# A nanobody against a response regulator receiver domain

How does a binder grip a surface where greasy side chains sit among charges of both signs? Covering nonpolar groups is generally favorable, but stripping water from a charge is costly unless a partner takes its place. That is the problem posed by this site on the receiver domain of a signal transduction response regulator from Rhodospirillales. All structures here are predicted, and every verdict on binding is computed from them rather than measured.

Target sequence: MAVKKTVLLVDDSRVARMMTRKMIETDRPGWQVVEAATGEEALEVYSRVLPDFVIMDVNMPGMGGLEATKRLKSVYPQAVVTLLTANIQDPVREQAEEMGVGFMSKPVRGDVLMAFLSVDEA

Starting nanobody: QVQLVESGGGVVQPGRSLRLSCAASGFDDDNYVMGWYRQAPGKQRELVASINVRSGRTYYADSVKGRFTISRDNSKNTMYLQMNSLKPEDTAVYYCAKWSILDISPDNDVWGQGTQVTVSS

Predicted starting complex, target first:
Amino acid sequence: MAVKKTVLLVDDSRVARMMTRKMIETDRPGWQVVEAATGEEALEVYSRVLPDFVIMDVNMPGMGGLEATKRLKSVYPQAVVTLLTANIQDPVREQAEEMGVGFMSKPVRGDVLMAFLSVDEA
Amino acid sequence: QVQLVESGGGVVQPGRSLRLSCAASGFDDDNYVMGWYRQAPGKQRELVASINVRSGRTYYADSVKGRFTISRDNSKNTMYLQMNSLKPEDTAVYYCAKWSILDISPDNDVWGQGTQVTVSS
Repeated sequence: MAVKKTVLLVDDSRVARMMTRKMIETDRPGWQVVEAATGEEALEVYSRVLPDFVIMDVNMPGMGGLEATKRLKSVYPQAVVTLLTANIQDPVREQAEEMGVGFMSKPVRGDVLMAFLSVDEA
Repeated sequence: QVQLVESGGGVVQPGRSLRLSCAASGFDDDNYVMGWYRQAPGKQRELVASINVRSGRTYYADSVKGRFTISRDNSKNTMYLQMNSLKPEDTAVYYCAKWSILDISPDNDVWGQGTQVTVSS
């Protein structure tokens, strides 16, 4: 199974994006990572790129990751999304479940990230 | 130099089908999305369908979902739009477009010349 995928990585922290990007590039050589720094930018990038996976930080200026994910799923019900949060709290997890998206804590762990990226490929 | 050439437009009655083709040349990788836009007289250009050529993921506007199918023949570098159950409101000039997933600025989009589709009784 050699299909190479595209990941949209959304986080307002350049350092956080660089670290997560490196994990993906290391374990999924040849996959593409496209980036956005805000929820608004993520919506625009998604519409143009049609990525296979979205990794969406919750805590960003502007609309934030929860609202961005809600809007994304309303237009693209097939979008495959996981939310990232530094704070494990029931309201974020509950909202992720309601939207049918994944959820993981920061700092991003490689094994958890790779499990998410394998959801279609096992 | 990337070039896009559309074909397959025409005049048809409501309920009939057409298949648009977009022949592409000058591509040297698969880091792009191709799509079909349409523009009816007096209206803004709208994205109808698109396909990420690497993954095959697609998008369809609500107005055409279930009636139109975008596809690509990898061996011929050709994108198709199969348009079934055509309605008068589908009347427009249809444009093939291509853009990089690495630079999504609209200024770098590549456009074809357009092909007219007219649905009328």

Residues are numbered sequentially along each chain, not by an antibody scheme. Each step makes one change to the running best, which at first is the starting nanobody. Its binding loops are called CDR1, CDR2 and CDR3.

## Around the target's helix and the adjoining loop

Step 1. The binder's Arg57, in CDR2, rests against target Leu50 and Asp52. With tyrosine in place of Arg57, does predicted binding drop?

Result: Yes, it drops, and Arg57 stays. The variant cannot be placed reliably on the target. A rigid ring may fit this loop less well than a flexible chain.

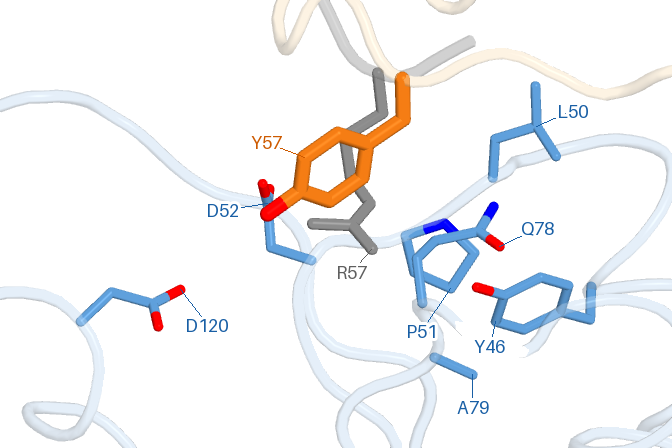
Tyrosine (orange) in place of Arg57 (gray), with target residues in blue, including Leu50, Pro51 and Asp52. In every panel, a dashed line is a polar contact in that particular model; a bond that most other predictions lack is treated as absent in the text.

Step 2. Val33, in CDR1, touches target Val49. Is isoleucine in place of Val33 a gain or a loss for binding?

Result: A large predicted loss, so Val33 stays. No dependable arrangement of the complex emerges. Isoleucine adds just one carbon, which suggests there is little spare room here.

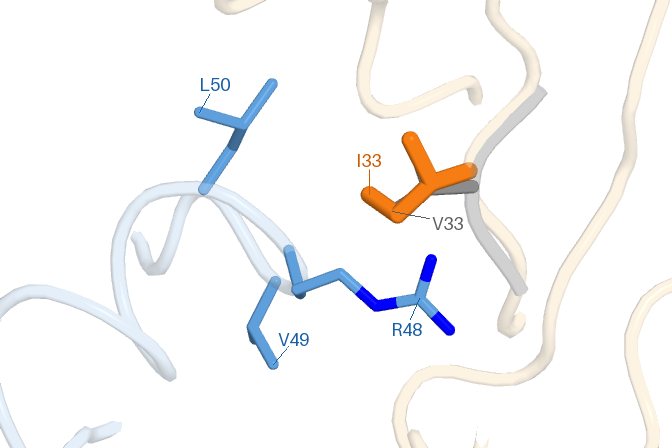
Isoleucine in place of Val33, with target Arg48, Val49 and Leu50.

Step 3. Ile104, in CDR3, lies against Glu44, Val45 and Arg48 of the target's helix. Would you expect tryptophan in place of Ile104 to help the binder engage?

Result: No, it is expected to hinder engagement greatly, and it is discarded. Its bound position is uncertain, but the double ring is plausibly too bulky for this spot.

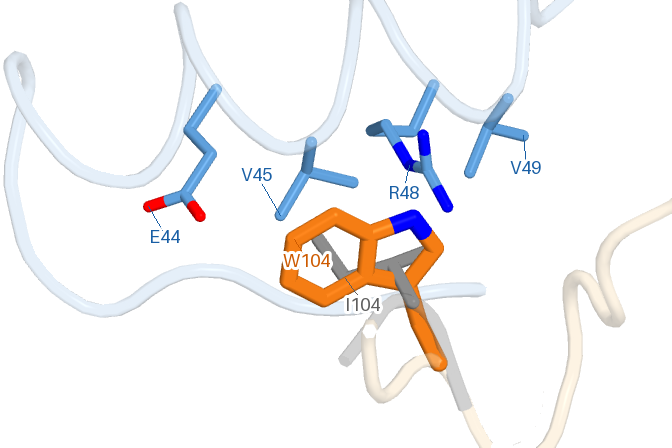
Tryptophan in place of Ile104, overlaid on the earlier design's pose, with target Glu44, Val45 and Arg48.

## Where CDR2 meets the target's loops

Step 4. The binder's Arg54 leans on target Lys4 and hydrogen-bonds to the backbone of target Gly30. Would glycine in place of Arg54 help or hurt the interaction?

Result: Help, by prediction, and Gly54 joins the running best. Glycine only grazes Lys4, and the hydrogen bond is gone. Removing a positive charge beside a lysine may outweigh that loss, and glycine may also let the loop turn more easily.

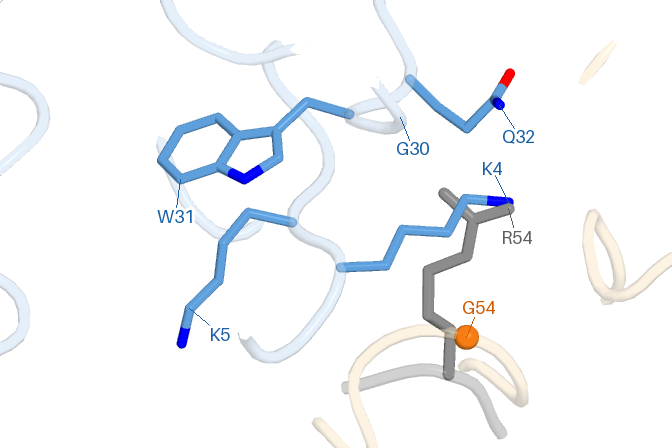
Glycine in place of Arg54, with target Lys4, Gly30 and Gln32.

Step 5. The binder's Asn52 hydrogen-bonds to the backbone of target Val49. With serine in place of Asn52, does modelled binding drop?

Result: Yes, sharply, so Asn52 stays. The prediction offers no trustworthy complex. Serine can form hydrogen bonds, but it may be too short to reach a partner here.

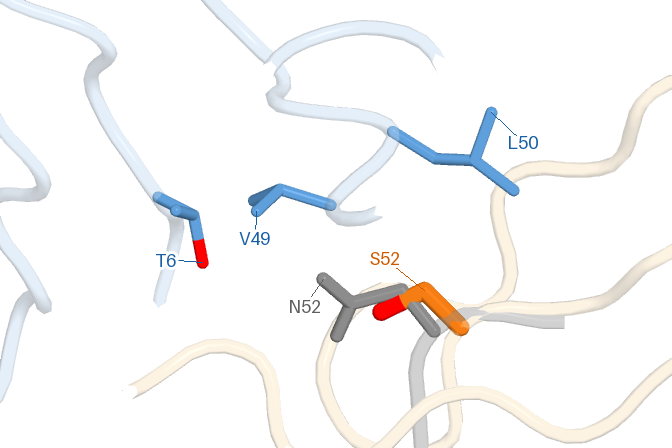
Serine in place of Asn52, with target Thr6, Val49 and Leu50.

Step 6. Glutamine in place of Asn52 keeps the amide group that bonds to target Val49, on a chain one carbon longer. Is that a gain or a loss?

Result: A large computed loss, and the change is dropped. How this variant sits is unclear. The extra carbon may carry the amide out of line with its partner.

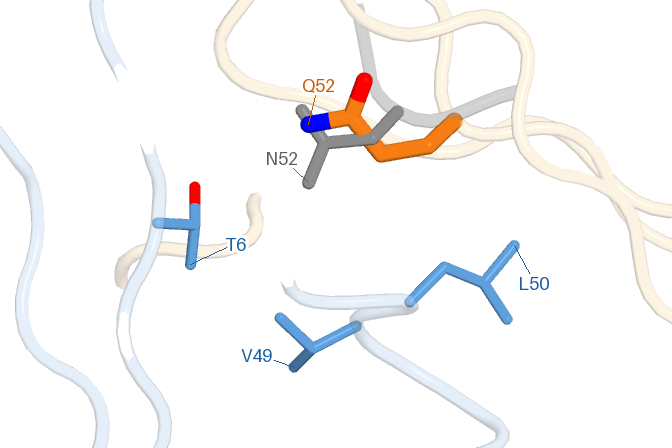
Glutamine in place of Asn52, with target Thr6, Val49 and Leu50.

Step 7. The binder's Ser55 just brushes target Lys4, Leu50 and Asp52. Would you expect aspartate in place of Ser55 to help engagement?

Result: No, it is predicted to hinder it severely, and Ser55 remains. No reliable placement is found. Although Lys4 offers an opposite charge, repulsion from target Asp52 or the cost of shedding water may dominate.

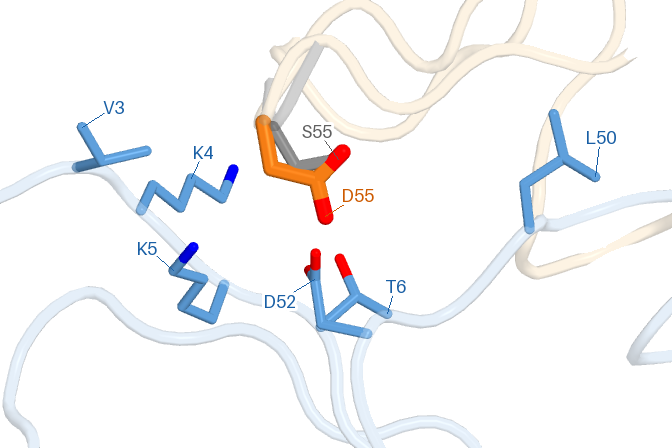
Aspartate in place of Ser55, overlaid on the earlier design's pose, with target Lys4, Leu50 and Asp52.

## CDR3 and CDR1 across the strand and helix

Step 8. Ile101, in CDR3, nestles against target Gln32 and Val49. Would tyrosine in place of Ile101 help or hurt?

Result: Hurt, and badly, in the prediction, so Ile101 stays. The variant's contacts cannot be read with confidence. A broad ring with a polar tip may not fit between strand and helix.

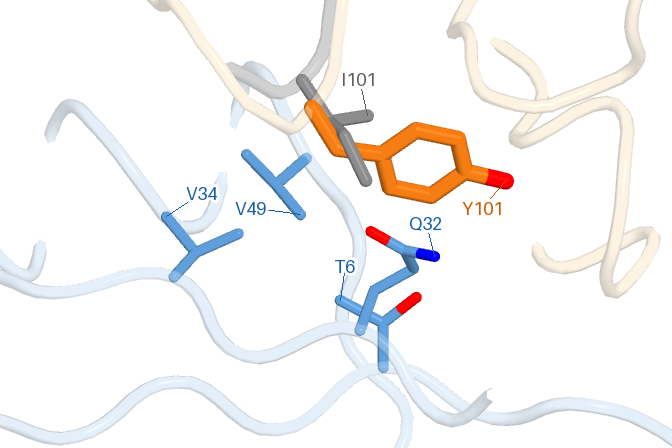
Tyrosine in place of Ile101, with target Gln32, Val34 and Val49.

Step 9. In the running best, Ile104 touches target Glu44, Val45 and Arg48, and its backbone hydrogen-bonds to Arg48. With asparagine in place of Ile104, does predicted binding drop?

Result: Yes, steeply, and Ile104 stays. The bound geometry is left in doubt. Asparagine is similar in size but polar, so together with tryptophan it suggests that both shape and greasiness matter here.

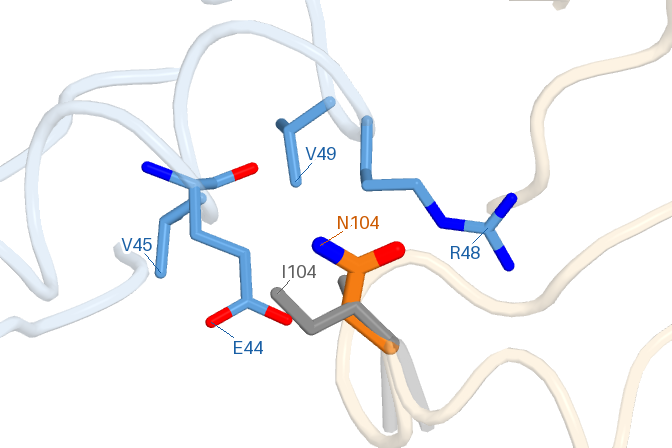
Asparagine in place of Ile104, overlaid on the earlier design's pose, with target Glu44, Val45 and Arg48.

Step 10. Asp30, in CDR1, forms a salt bridge with target Lys4. Is tyrosine in place of Asp30 a gain or a loss, in your view?

Result: Seemingly neither; the prediction is a wash, and Asp30 is retained. Tyrosine makes no lasting contact with the target. The salt bridge may be worth little, as is common when water competes for both charges.

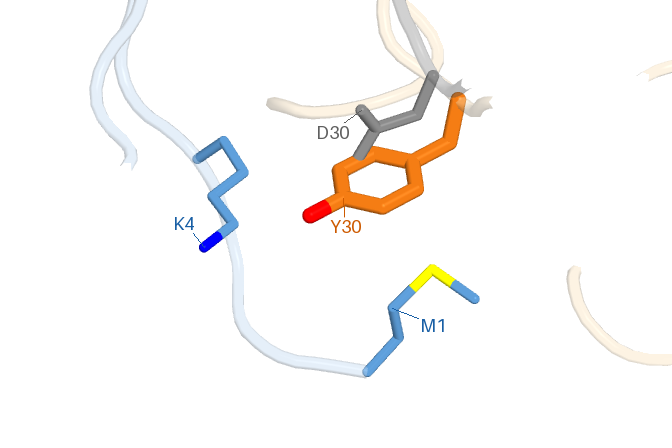
Tyrosine in place of Asp30, with target Met1 and Lys4.

Step 11. Asp109, in CDR3, forms a salt bridge with target Arg48. Would you expect tryptophan in place of Asp109 to help?

Result: No, modelled engagement suffers greatly, so Asp109 stays. There is no convincing bound structure. Arg48 also contacts the binder's Trp99 and Ile104, and a charge so surrounded may need its partner, though the added bulk could also be responsible.

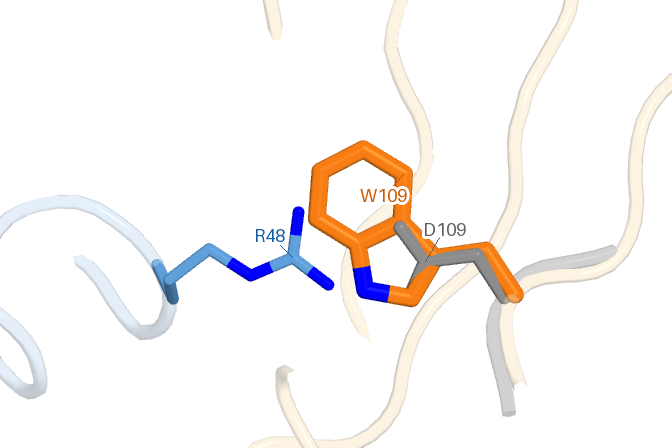
Tryptophan in place of Asp109, overlaid on the earlier design's pose, with target Arg48.

Step 12. Glycine in place of Ile101 removes the side chain that meets target Gln32 and Val49. Would that help or hurt?

Result: Hurt, by a wide predicted margin, and the change is set aside. The nanobody finds no well-defined seat. Glycine probably leaves a gap and loosens the loop, and with tyrosine also faring poorly, a medium-sized nonpolar group seems preferred.

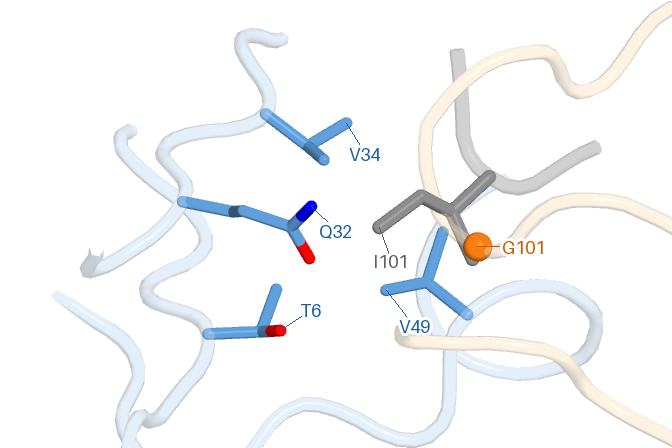
Glycine in place of Ile101, with target Gln32, Val34 and Val49.

Step 13. Asn31, in CDR1, hydrogen-bonds to target Lys4 and touches target Gln32. With tyrosine in place of Asn31, does computed binding drop?

Result: No, it holds about steady, and the running best keeps Asn31. Tyrosine lies against Lys4 and Gln32 and bonds to the backbone of target Gly30. Elsewhere, binder Arg57 gains a hydrogen bond to the backbone of target Asp52, while Ile104 loses touch with target Glu44. These trades may roughly cancel.

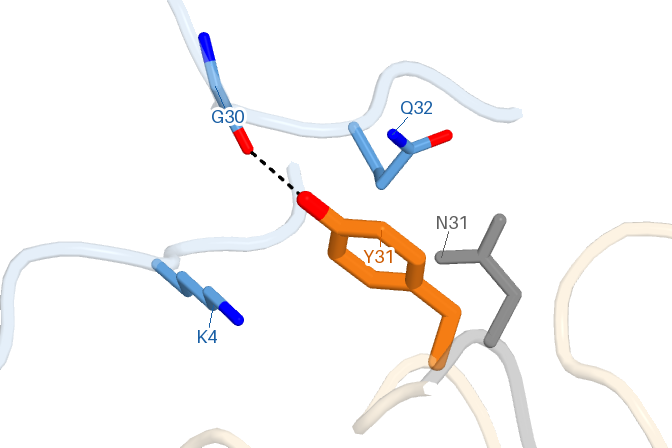
Tyrosine in place of Asn31, with target Lys4, Gly30 and Gln32.

## Around target Leu50 and the neighboring strands

Step 14. The binder's Asn52 bonds to the backbone of target Val49. Is arginine in place of Asn52 a gain or a loss?

Result: Seemingly neither; predicted binding is about the same, so Asn52 stays. Arginine instead hydrogen-bonds to target Thr6 and lies along target Leu50. Its reach may provide substitute contacts that serine and glutamine cannot manage.

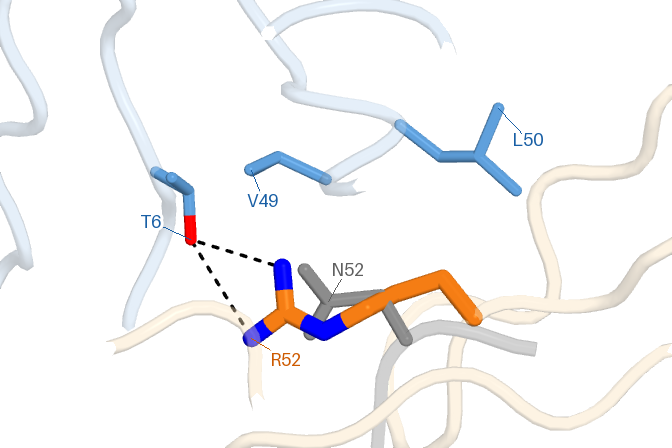
Arginine in place of Asn52, with target Thr6, Val49 and Leu50.

Step 15. In the running best, Arg57 touches target Leu50 and Asp52, forms a salt bridge with that aspartate and hydrogen-bonds to the backbone of target Pro51. Would you expect methionine in place of Arg57 to help?

Result: Yes, it is predicted to help, and Met57 enters the running best. Methionine only skims Leu50, Pro51 and Asp52, so the contacts do not explain the gain. Perhaps a flexible, neutral chain is cheaper to remove from water.

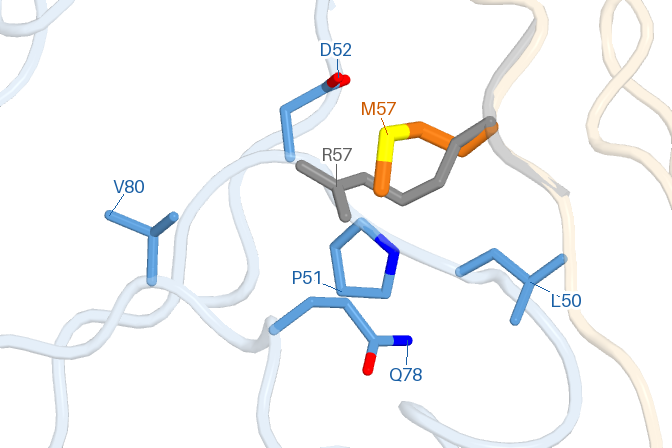
Methionine in place of Arg57, with target Leu50, Pro51 and Asp52.

Step 16. Tyr59, in CDR2, sits against target Leu50 and Tyr76. Would arginine in place of Tyr59 help or hurt?

Result: Help, as modelled, and Arg59 is carried forward. It keeps both contacts and adds a hydrogen bond to Tyr76. Elsewhere, binder Asn31 trades its hydrogen bond to target Lys4 for one to target Gln32, the backbone of binder Asp30 also bonds to Gln32, and Asn52 gains a bond to target Thr6. The benefit may come partly from this wider resettling.

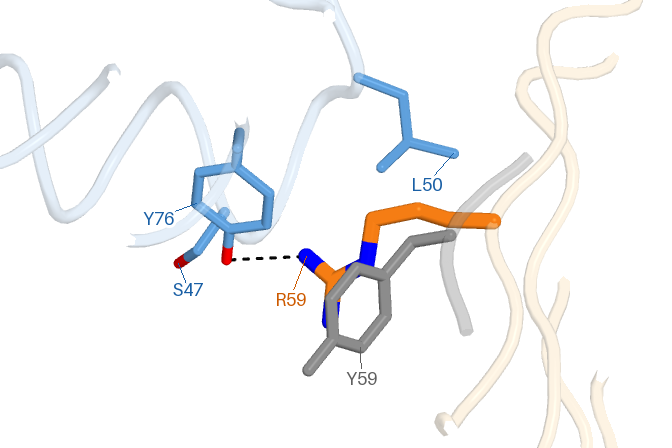
Arginine in place of Tyr59, with target Ser47, Leu50 and Tyr76.

Step 17. The binder's Met57 now rests against target Leu50 and Asp52. With lysine in place of Met57, does predicted binding drop?

Result: Yes, it drops, and Met57 stays. Lysine touches target Leu50, Pro51 and Asp52 without forming a salt bridge, and binder Asn52 loses its contact with Leu50. A positive charge here may cost more than it returns.

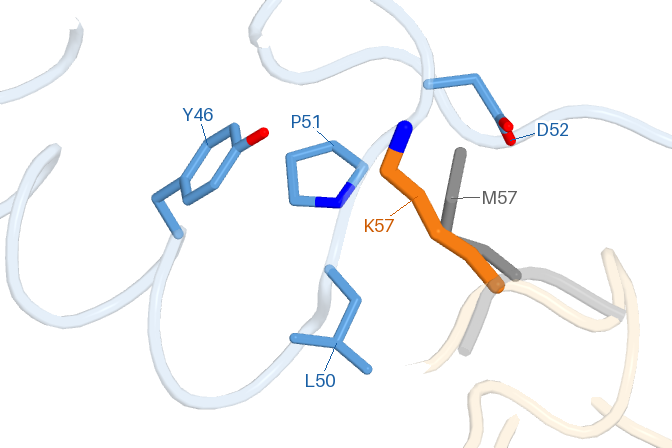
Lysine in place of Met57, with target Leu50, Pro51 and Asp52.

Step 18. The binder's Asn31 now hydrogen-bonds to target Gln32. Is methionine in place of Asn31 a gain or a loss?

Result: A predicted loss, so Asn31 stays. Methionine touches Gln32 without the hydrogen bond, and binder Asn52 again parts from target Leu50. Since tyrosine is tolerated in step 13 and makes a bond of its own, this position may favor a hydrogen-bonding group.

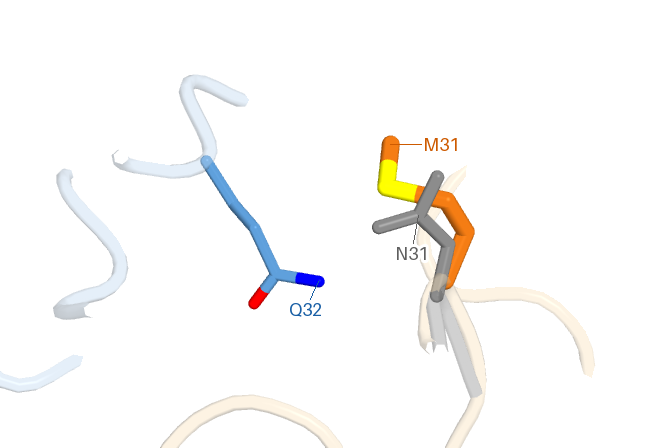
Methionine in place of Asn31, with target Gln32.

## The whole interface

The overall best design comes from step 16, with glycine in place of Arg54, methionine in place of Arg57 and arginine in place of Tyr59. Its predicted binding is far better than the starting nanobody's, though confidence in the modelled interface is moderate.

Final nanobody: QVQLVESGGGVVQPGRSLRLSCAASGFDDDNYVMGWYRQAPGKQRELVASINVGSGMTRYADSVKGRFTISRDNSKNTMYLQMNSLKPEDTAVYYCAKWSILDISPDNDVWGQGTQVTVSS

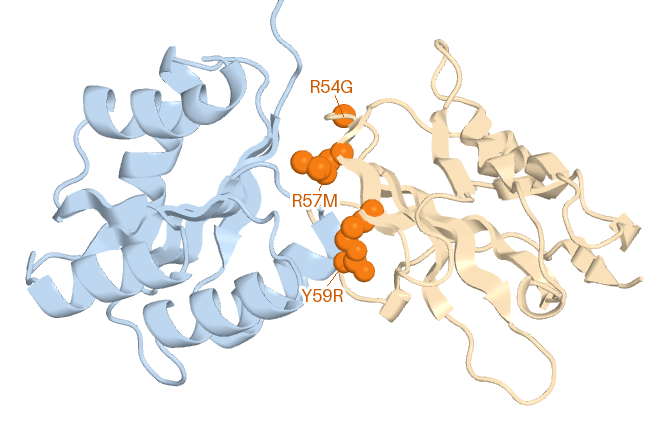
The whole final complex, with the target pale blue, the binder pale orange and side chains that differ from the start as orange spheres.

What does this target want from a binder? The predictions favor closely fitted aliphatic side chains on and beside its helix: binder Val33 and Ile101 against target Val49, and Ile104 along target Glu44, Val45 and Arg48. They also favor an acidic partner for Arg48, supplied by Asp109. The binder's Trp99 contacts that arginine too, but no step tests it.

Around target Leu50, the predictions favor a side chain at binder position 52 that can reach a hydrogen-bond partner, either asparagine or arginine. They prefer flexible, neutral methionine at 57 and arginine at 59, which bonds to target Tyr76. Near target Lys4 and Gln32, they prefer glycine to arginine at 54 and a hydrogen-bonding group at 31, while the salt bridge from 30 appears dispensable.

On this computed evidence, the things to avoid are added bulk at binder positions 33, 101, 104 and 109, glycine at 101, asparagine at 104, serine or glutamine at 52, aspartate at 55, tyrosine or lysine at 57, and methionine at 31.